# Shaping a nanobody against a bacterial ABM domain protein

The starting design is a 120-residue nanobody that sits across a helical stretch and a strand of its target, a bacterial ABM domain-containing protein.

Target: MSIGRVTVLEFQSPEDVDAAEAYYEKIRDQAFPTLELVLNIRTGPTSLMSIATYPSYDAAARNLPARQVFQKEVRARVTDTFYHEGDITYFFQNAVPVVEKERQP

Starting nanobody: QVQLVETGGGLVQAGGSLRLSCAASGNISRIRFMGWFRQAPGKQRELVAAIYGSGSIYYADSVKGRFTISRDNTKGSVYLQMNSLKPEDTAVYYCAAEAYEGSGSLTDYWGRGTQVTVSS

Predicted complex (target, then binder):
């Protein structure tokens, strides 16, 4: 049963949110090899909620050292953090590609 | 503020045993995870064994049947009994924990590590 990690970050500026996401994208595949899915949600100009899924708690725990490195790298940009973890008990993904229509002017 | 402190490392011959202990410098409540990572020279730190708040236990394939993780629920200490040690078990061993704070947020705790050296 897959599990989810919830990360809520407050940043000093909107540019710091952009920078943190860019850094995550750069290192994601190497640092978090057990990651299944990640969704980032801008909950405000300087607020980010990230939901990452892993196959198991041990799969997520295996990435703890890399998570520590990530947190250290973004520390100067972040003013507050909140982390949570739990079982994924419901998941549904529609096959329809909604995003494709926004790319047509 | 809370630190994890490892003890029990040292030099041991192949086939021998060591027992690692991990204690917190303060009280850690609502523990989600406690476990052991190890890092050999030139390698990434890897999860070796863990006990979760549910009571579930994980072992890496490389140590199954040889290592046993346990926790003293009264003290909140975690132990790693390492039997049938091999030279490839040589590493710095780190205790780690993840627990909920009063805010409801998870917080990670790490020890400074203890060296385990297994001679052939």
């Amino acid at each position: 049963m897959s599990i989810g990690r919830v990360t809520v970050l407050e940043f000093q500026s909107p540019e710091d949110v952009d920078a943190a996401e860019a850094y995550y994208e750069k290192i994601r595949d190497q640092a978090f090899p057990t990651l299944e899915l990640v969704l980032n949600i801008r909950t405000g100009p300087t607020s980010l909620m990230s939901i990452a899924t892993y196959p198991s708690y041990d799969a997520a725990a295996r990435n703890l050292p890399a998570r520590q490195v990530f947190q250290k790298e973004v520390r100067a940009r972040v003013t507050d953090t909140f982390y949570h973890e739990g079982d994924i008990t419901y998941f549904f993904q529609n096959a329809v590609p909604v995003v494709e229509k926004e790319r047509q002017p | 503020q809370v630190q994890l402190v490892e003890t029990g490392g040292g030099l041991v011959q192949a086939g021998g045993s060591l027992r690692l202990s991990c204690a917190a410098s303060g009280n850690i409540s609502r523990i989600r995870f406690m476990g052991w990572f190890r890092q050999a020279p030139g390698k990434q730190r890897e999860l070796v064994a863990a006990i979760y708040g549910s009571g579930s236990i994980y072992y890496a394939d490389s140590v199954k049947g040889r290592f046993t993780i346990s926790r003293d629920n009264t003290k909140g200490s975690v132990y790693l009994q390492m039997n049938s040690l091999k030279p490839e078990d040589t590493a710095v061993y780190y205790c780690a924990a993840e627990a909920y704070e009063g805010s409801g947020s998870l917080t990670d705790y790490w020890g400074r590590g203890t060296q385990v050296t297994v001679s052939s």

Numbering runs sequentially along each chain, without an antibody scheme. All structures and binding changes here are computed rather than measured.

The binder's Arg32 and Phe33 (CDR1), Tyr52 and Tyr58 (CDR2), and framework Phe37, Arg45, Leu47 and Trp110 cover the helical surface from target Tyr57 to Gln68. In CDR3, Tyr100, Ser105 and Leu106 line the target's strand from Phe82 to Glu85. Each mutant is built on the best design so far, called the template.

## R32Q + Y58E + L106I

What follows from a substitution in each CDR?

Prediction: The combination is very harmful, and no reliable pose emerges. In the template, Arg32 hydrogen-bonds to target Tyr57, and Leu106 pairs its backbone with target Tyr83. Binder Tyr58 rests on target Asp58, which a glutamate might repel. The template stays.

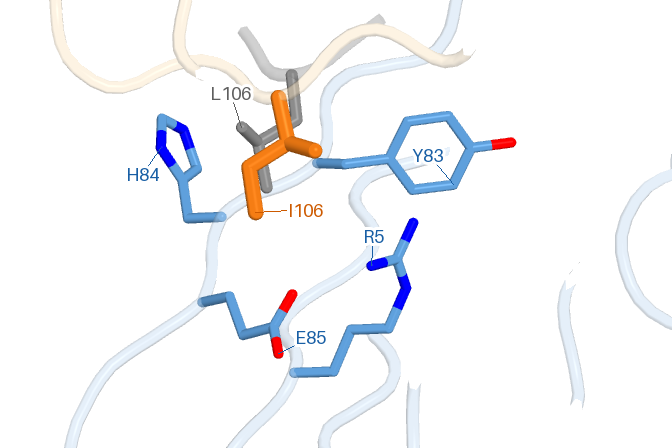
L106I near target Tyr83, His84 and Glu85, with the old side chain gray, the new one orange and target residues blue. Dashes in these pictures mark polar contacts in a single prediction; the text counts only contacts that most of the models share.

## Y52W + S56T + E98L

How does the binder take a larger ring and one less charge?

Prediction: Binding is stronger, making this the template. In CDR2, Trp52 keeps target Tyr57, reaches Ala61 and hydrogen-bonds to Asp58, while Thr56 makes no lasting contact. Glu98 forms salt bridges with target Arg5 and Arg67 but lies near the like-charged Glu85. Leu98 trades these for packing on target Tyr83. Better nonpolar contact may outweigh the hydrogen bonds lost at binder Arg32 and Tyr100.

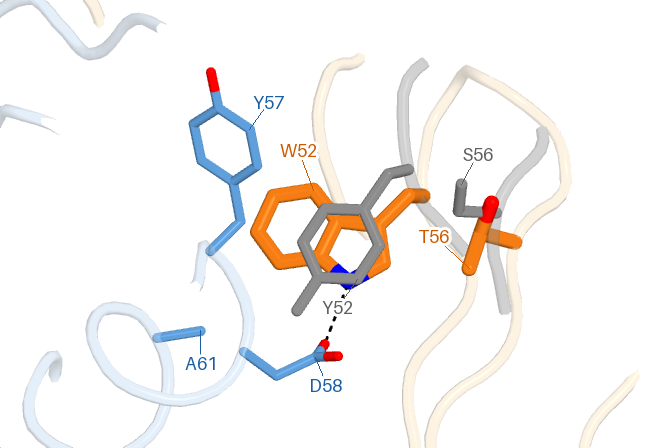
Y52W and S56T beside target Tyr57, Asp58 and Ala61.

## R32V + S105Y

What if CDR1 gives up bulk and CDR3 gains it?

Prediction: The pair is deleterious, so the template is unchanged. Val32 only grazes target Glu85, with which Arg32 now forms a salt bridge. Tyr105 still lies against target Phe82 but lacks serine's hydrogen bond to the Tyr83 backbone. Either loss could matter.

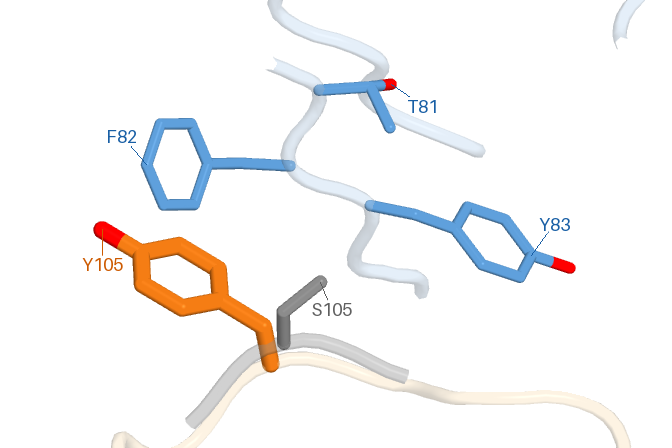
S105Y beside target Thr81, Phe82 and Tyr83.

## L98F + S103E + D108I

How does CDR3 respond to a new ring and a relocated charge?

Prediction: Binding is much weaker, with no dependable pose, and the template stands. Its Ser103 and Asp108 only brush the target, whereas Leu98 sits against target Tyr83. Phenylalanine might fit poorly there, but that is a guess.

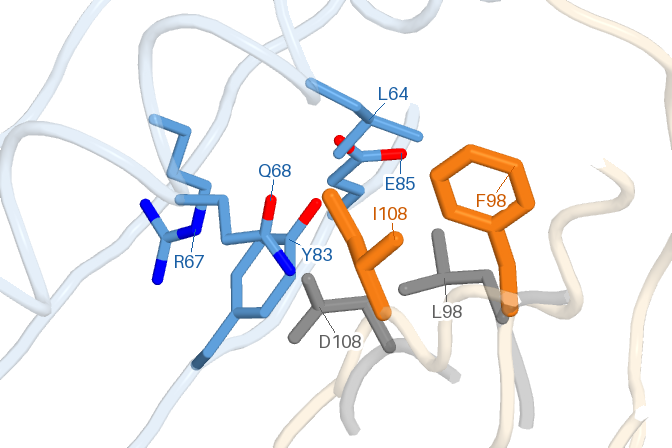
D108I and L98F near target Leu64, Gln68 and Tyr83, with the mutant overlaid on the template's pose.

## R32N + S105M + L106I

Do amide, sulfur-bearing and branched side chains suit these sites?

Prediction: Together they are strongly deleterious and are dropped. Asn32 loses steady contact, and Met105 merely skims target Thr81. Ile106 still touches target Tyr83 but loses the backbone pairing and the packing on His84 and Glu85. The binder's hold on the strand seems to loosen.

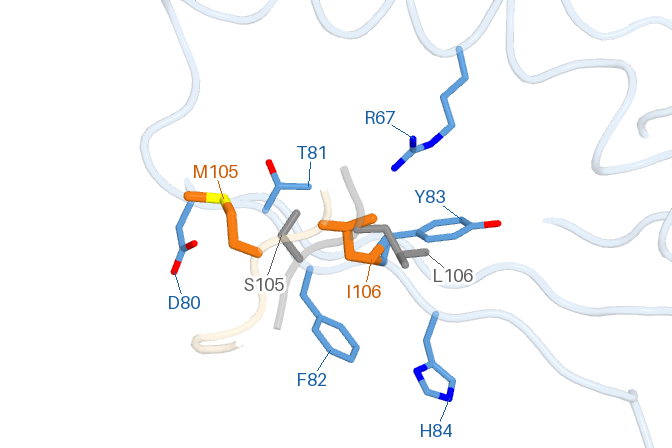
L106I and S105M near target Thr81, Phe82 and Tyr83, with the template overlaid on the mutant's pose.

## G53N + S54N + E101L

What do two asparagines in CDR2 and a leucine in CDR3 do?

Prediction: They are helpful and enter the template. None of these positions previously holds steady contact, but Asn54 now packs against target Tyr57 and hydrogen-bonds to it. Binder Thr56 also settles on that ring, although Arg32 leaves it and Trp52 loses its hydrogen bond. Asn53 and Leu101 stay off the target, so the longer polar side chain at 54 is the likeliest contributor.

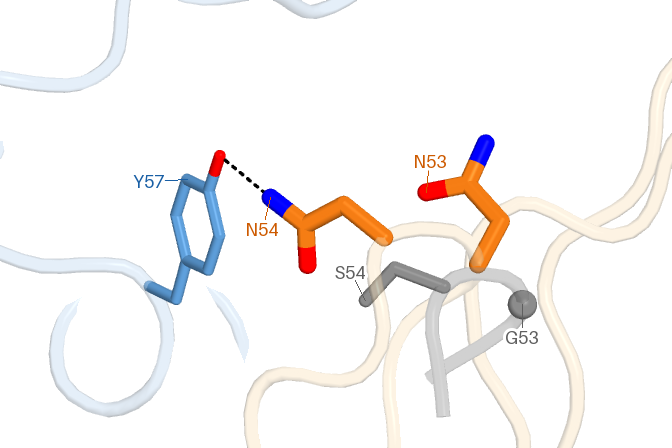
S54N and G53N beside target Tyr57.

## F33T + T56Y + S103I

Can a ring leave CDR1 while another appears in CDR2?

Prediction: Binding is far weaker, no trustworthy pose is found, and the template remains. Its Phe33 covers target Ala61 and Leu64, a nonpolar patch probably too broad for threonine. Tyr56 might also crowd target Tyr57.

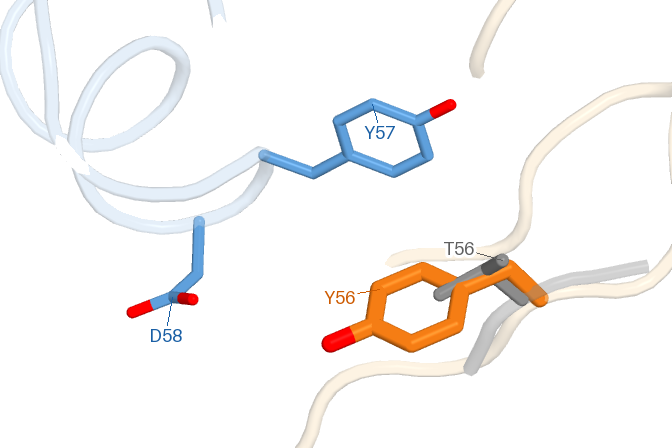
T56Y near target Tyr57 and Asp58, with the mutant overlaid on the template's pose.

## R32I + G104S + D108Y

What happens when two charges and a glycine are replaced?

Prediction: The set is very harmful and is discarded, with the pose left uncertain. Isoleucine cannot reproduce Arg32's salt bridge to target Glu85. The template's Gly104 hydrogen-bonds through its backbone to target His84, but serine's effect there is unknown.

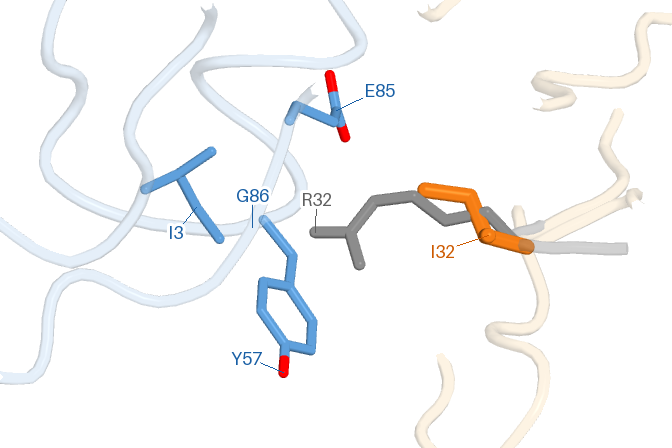
R32I near target Tyr57 and Glu85, with the mutant overlaid on the template's pose.

## Y58N + L98S + G104I

How do two smaller polar residues fare alongside an isoleucine?

Prediction: Binding is much weaker, so the template holds. Asn58 still meets target Asp58, and Ile104 keeps the backbone bond to target His84 while adding packing. Ser98, however, swaps leucine's packing on target Leu64 and Tyr83 for a hydrogen bond to Tyr83, plausibly a poor trade on a nonpolar surface. Binder Asn54 also loses its hydrogen bond.

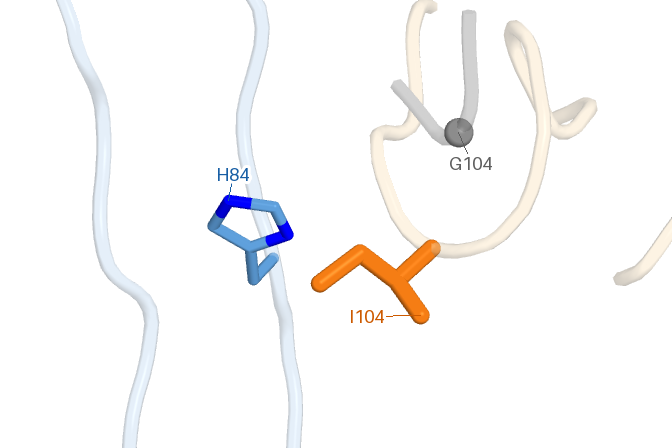
G104I beside target His84.

## F33L + Y58V + S105R

What if two rings become aliphatic and a serine becomes arginine?

Prediction: The mutant is highly deleterious and is set aside. Leu33 loses steady contact with target Ala61 and Leu64, suggesting that hydrophobicity alone is insufficient. Val58 stays on target Asp58. Arg105 keeps target Phe82 but forfeits the hydrogen bond to Tyr83.

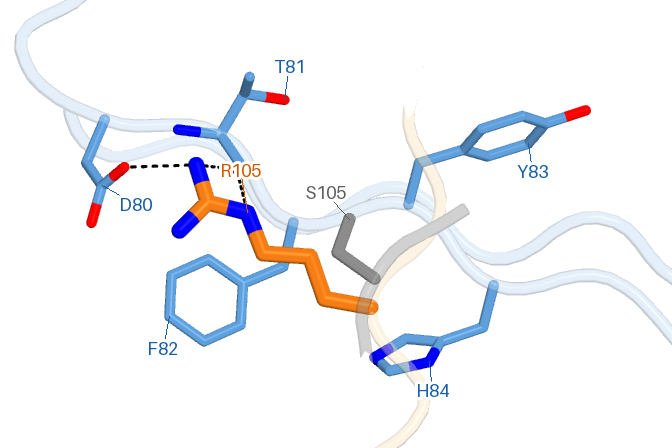
S105R beside target Phe82 and Tyr83.

## R32N + W52R + Y58V

Does it matter which loop carries an arginine?

Prediction: This arrangement is very harmful, and the template is kept. Arg52 gains a salt bridge with target Asp87 but gives up tryptophan's packing on Asp58 and Ala61. Asn32 loses the salt bridge to target Glu85, and Val58 hardly reaches the target. The new charge pair apparently cannot offset these losses.

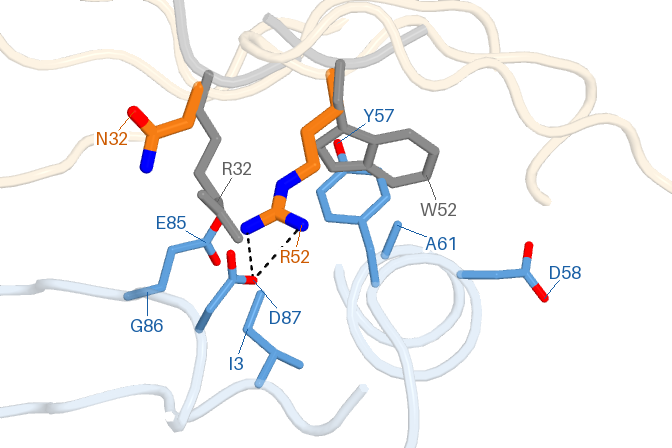
W52R and R32N near target Tyr57, Ala61, Glu85 and Asp87.

## Y58R + Y100F + D108Q

What comes of adding a positive charge and removing a hydroxyl and an acid?

Prediction: Binding is far weaker, leaving the template in place. The substituted residues do not explain why: Arg58 rests on target Asp58, Phe100 keeps His84, and Gln108 gains hydrogen bonds to Leu64 and Arg67. The cost may lie elsewhere, as binder Leu47, Asn54 and Thr56 lose contacts with the helix.

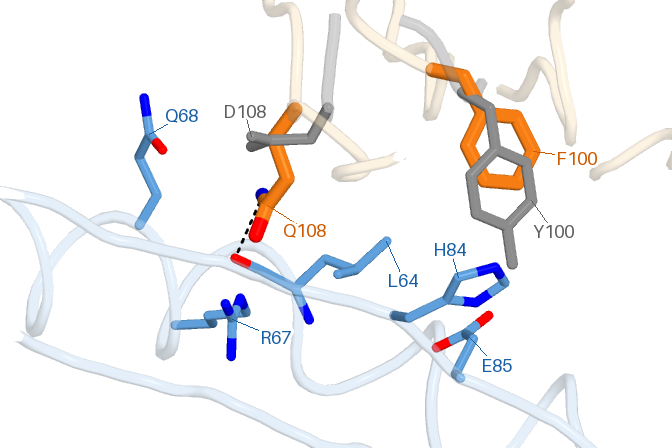
D108Q and Y100F near target Leu64, Arg67 and His84.

## Y58N + L98I + D108Y

How does a leucine isomer fare when a tyrosine also moves from CDR2 to CDR3?

Prediction: The trio is strongly deleterious, yields no credible pose and is not retained. Isoleucine branches nearer the backbone than Leu98 and may fit target Leu64 and Tyr83 less well. Both accompanying substitutions appear in earlier, much weaker predicted binders, so the cause is unresolved.

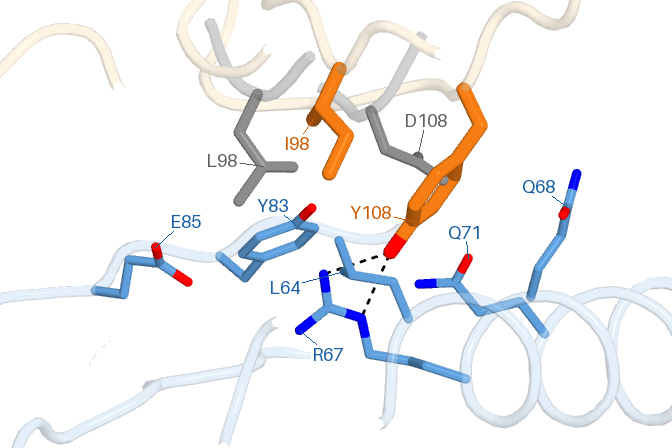
D108Y and L98I near target Leu64, Arg67 and Tyr83, with the mutant overlaid on the template's pose.

## F33M + T56F + L106Y

What about methionine in CDR1 and new rings in the other loops?

Prediction: They are very harmful together, and the template carries on. Met33 only brushes target Ala61 and Leu64. Phe56 stays on target Tyr57, but neighbouring Asn54 loses its hydrogen bond. Tyr106 preserves the backbone pairing yet stops packing on target Tyr83 and His84, hinting that side-chain shape matters too.

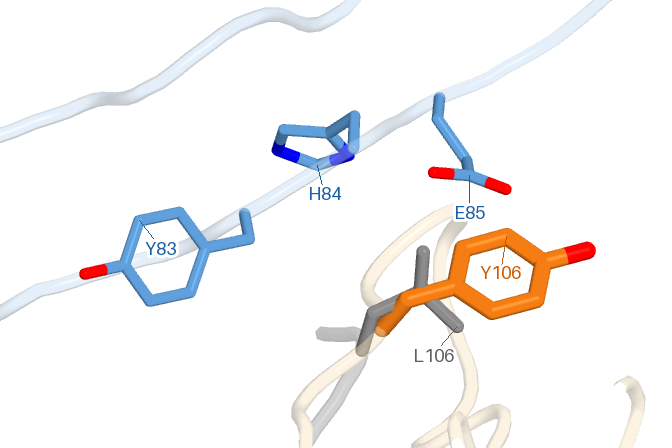
L106Y beside target Tyr83, His84 and Glu85.

## W52Y + Y58N + S105I

What happens when tyrosine returns to position 52 with two other substitutions?

Prediction: Binding is much weaker and the pose unreliable, so the template persists. Tyrosine offers less surface than Trp52, which spans target Tyr57, Asp58 and Ala61. The mutant also lacks binder Tyr58's ring and Ser105's hydroxyl, so the reversion cannot be judged alone.

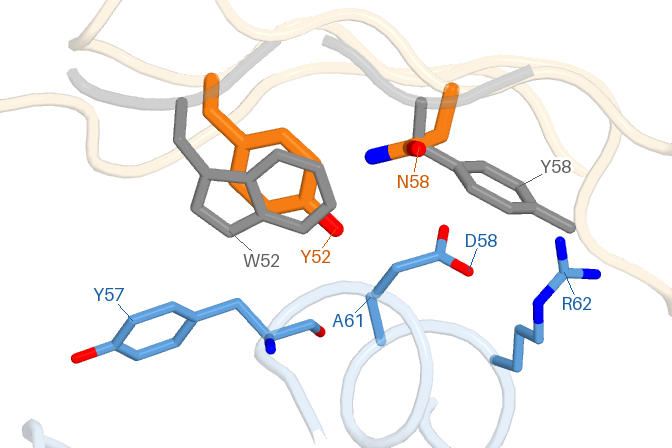
W52Y and Y58N near target Tyr57, Asp58 and Ala61, with the mutant overlaid on the template's pose.

## R32Y + G104H

How do aromatic side chains suit positions 32 and 104?

Prediction: The pair is beneficial and becomes the template. Tyr32 replaces the salt bridge to target Glu85 with a hydrogen bond and keeps the packing. Reach and a hydrogen-bond donor may therefore count for more than charge. His104 loses glycine's backbone bond and only grazes target Phe82 to His84, so its contacts suggest no clear gain.

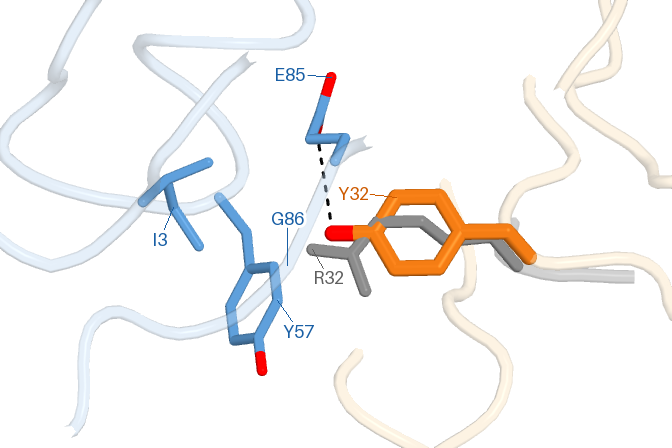
R32Y near target Tyr57 and Glu85.

## What this target wants from a binder

The best design carries R32Y + Y52W + G53N + S54N + S56T + E98L + E101L + G104H. Its modelled interface is confident, and its predicted binding is far stronger than the starting design's.

Final nanobody: QVQLVETGGGLVQAGGSLRLSCAASGNISRIYFMGWFRQAPGKQRELVAAIWNNGTIYYADSVKGRFTISRDNTKGSVYLQMNSLKPEDTAVYYCAALAYLGSHSLTDYWGRGTQVTVSS

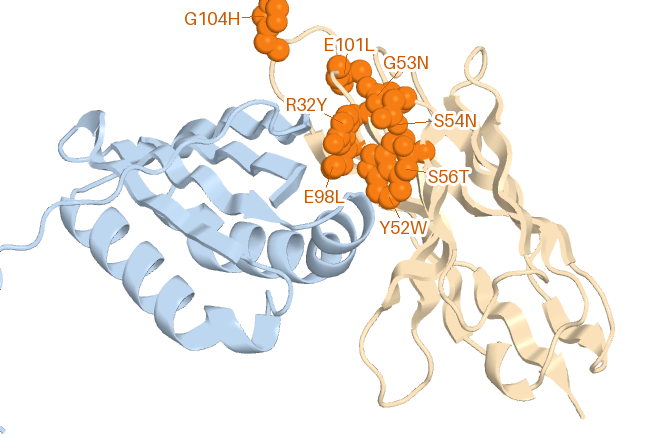
The final complex, with the target pale blue, the binder pale orange and side chains that differ from the start as orange spheres.

Because substitutions come in groups, each positional preference is an inference. On the target's helical surface, the predictions favor broad rings: binder Phe33 over Ala61 and Leu64, Trp52 across Tyr57 to Ala61, and Tyr58 on Asp58. The binder's polar Asn54 and compact Thr56 suit target Tyr57. Framework Phe37, Arg45, Leu47 and Trp110, never varied, complete this face.

Along the target's strand, the predictions favor a long hydrogen-bond donor such as binder Tyr32 at Glu85, and nonpolar Leu98 against Leu64 and Tyr83. They also favor the binder's small Ser105 and its Leu106, both hydrogen-bonded to the target's Tyr83 backbone.

They argue against shorter side chains at binder position 32, rings at 56, bulk at 105, and replacing Phe33, Tyr58, Leu98 or Leu106. Above all, they discourage giving up close packing for a new salt bridge or hydrogen bond.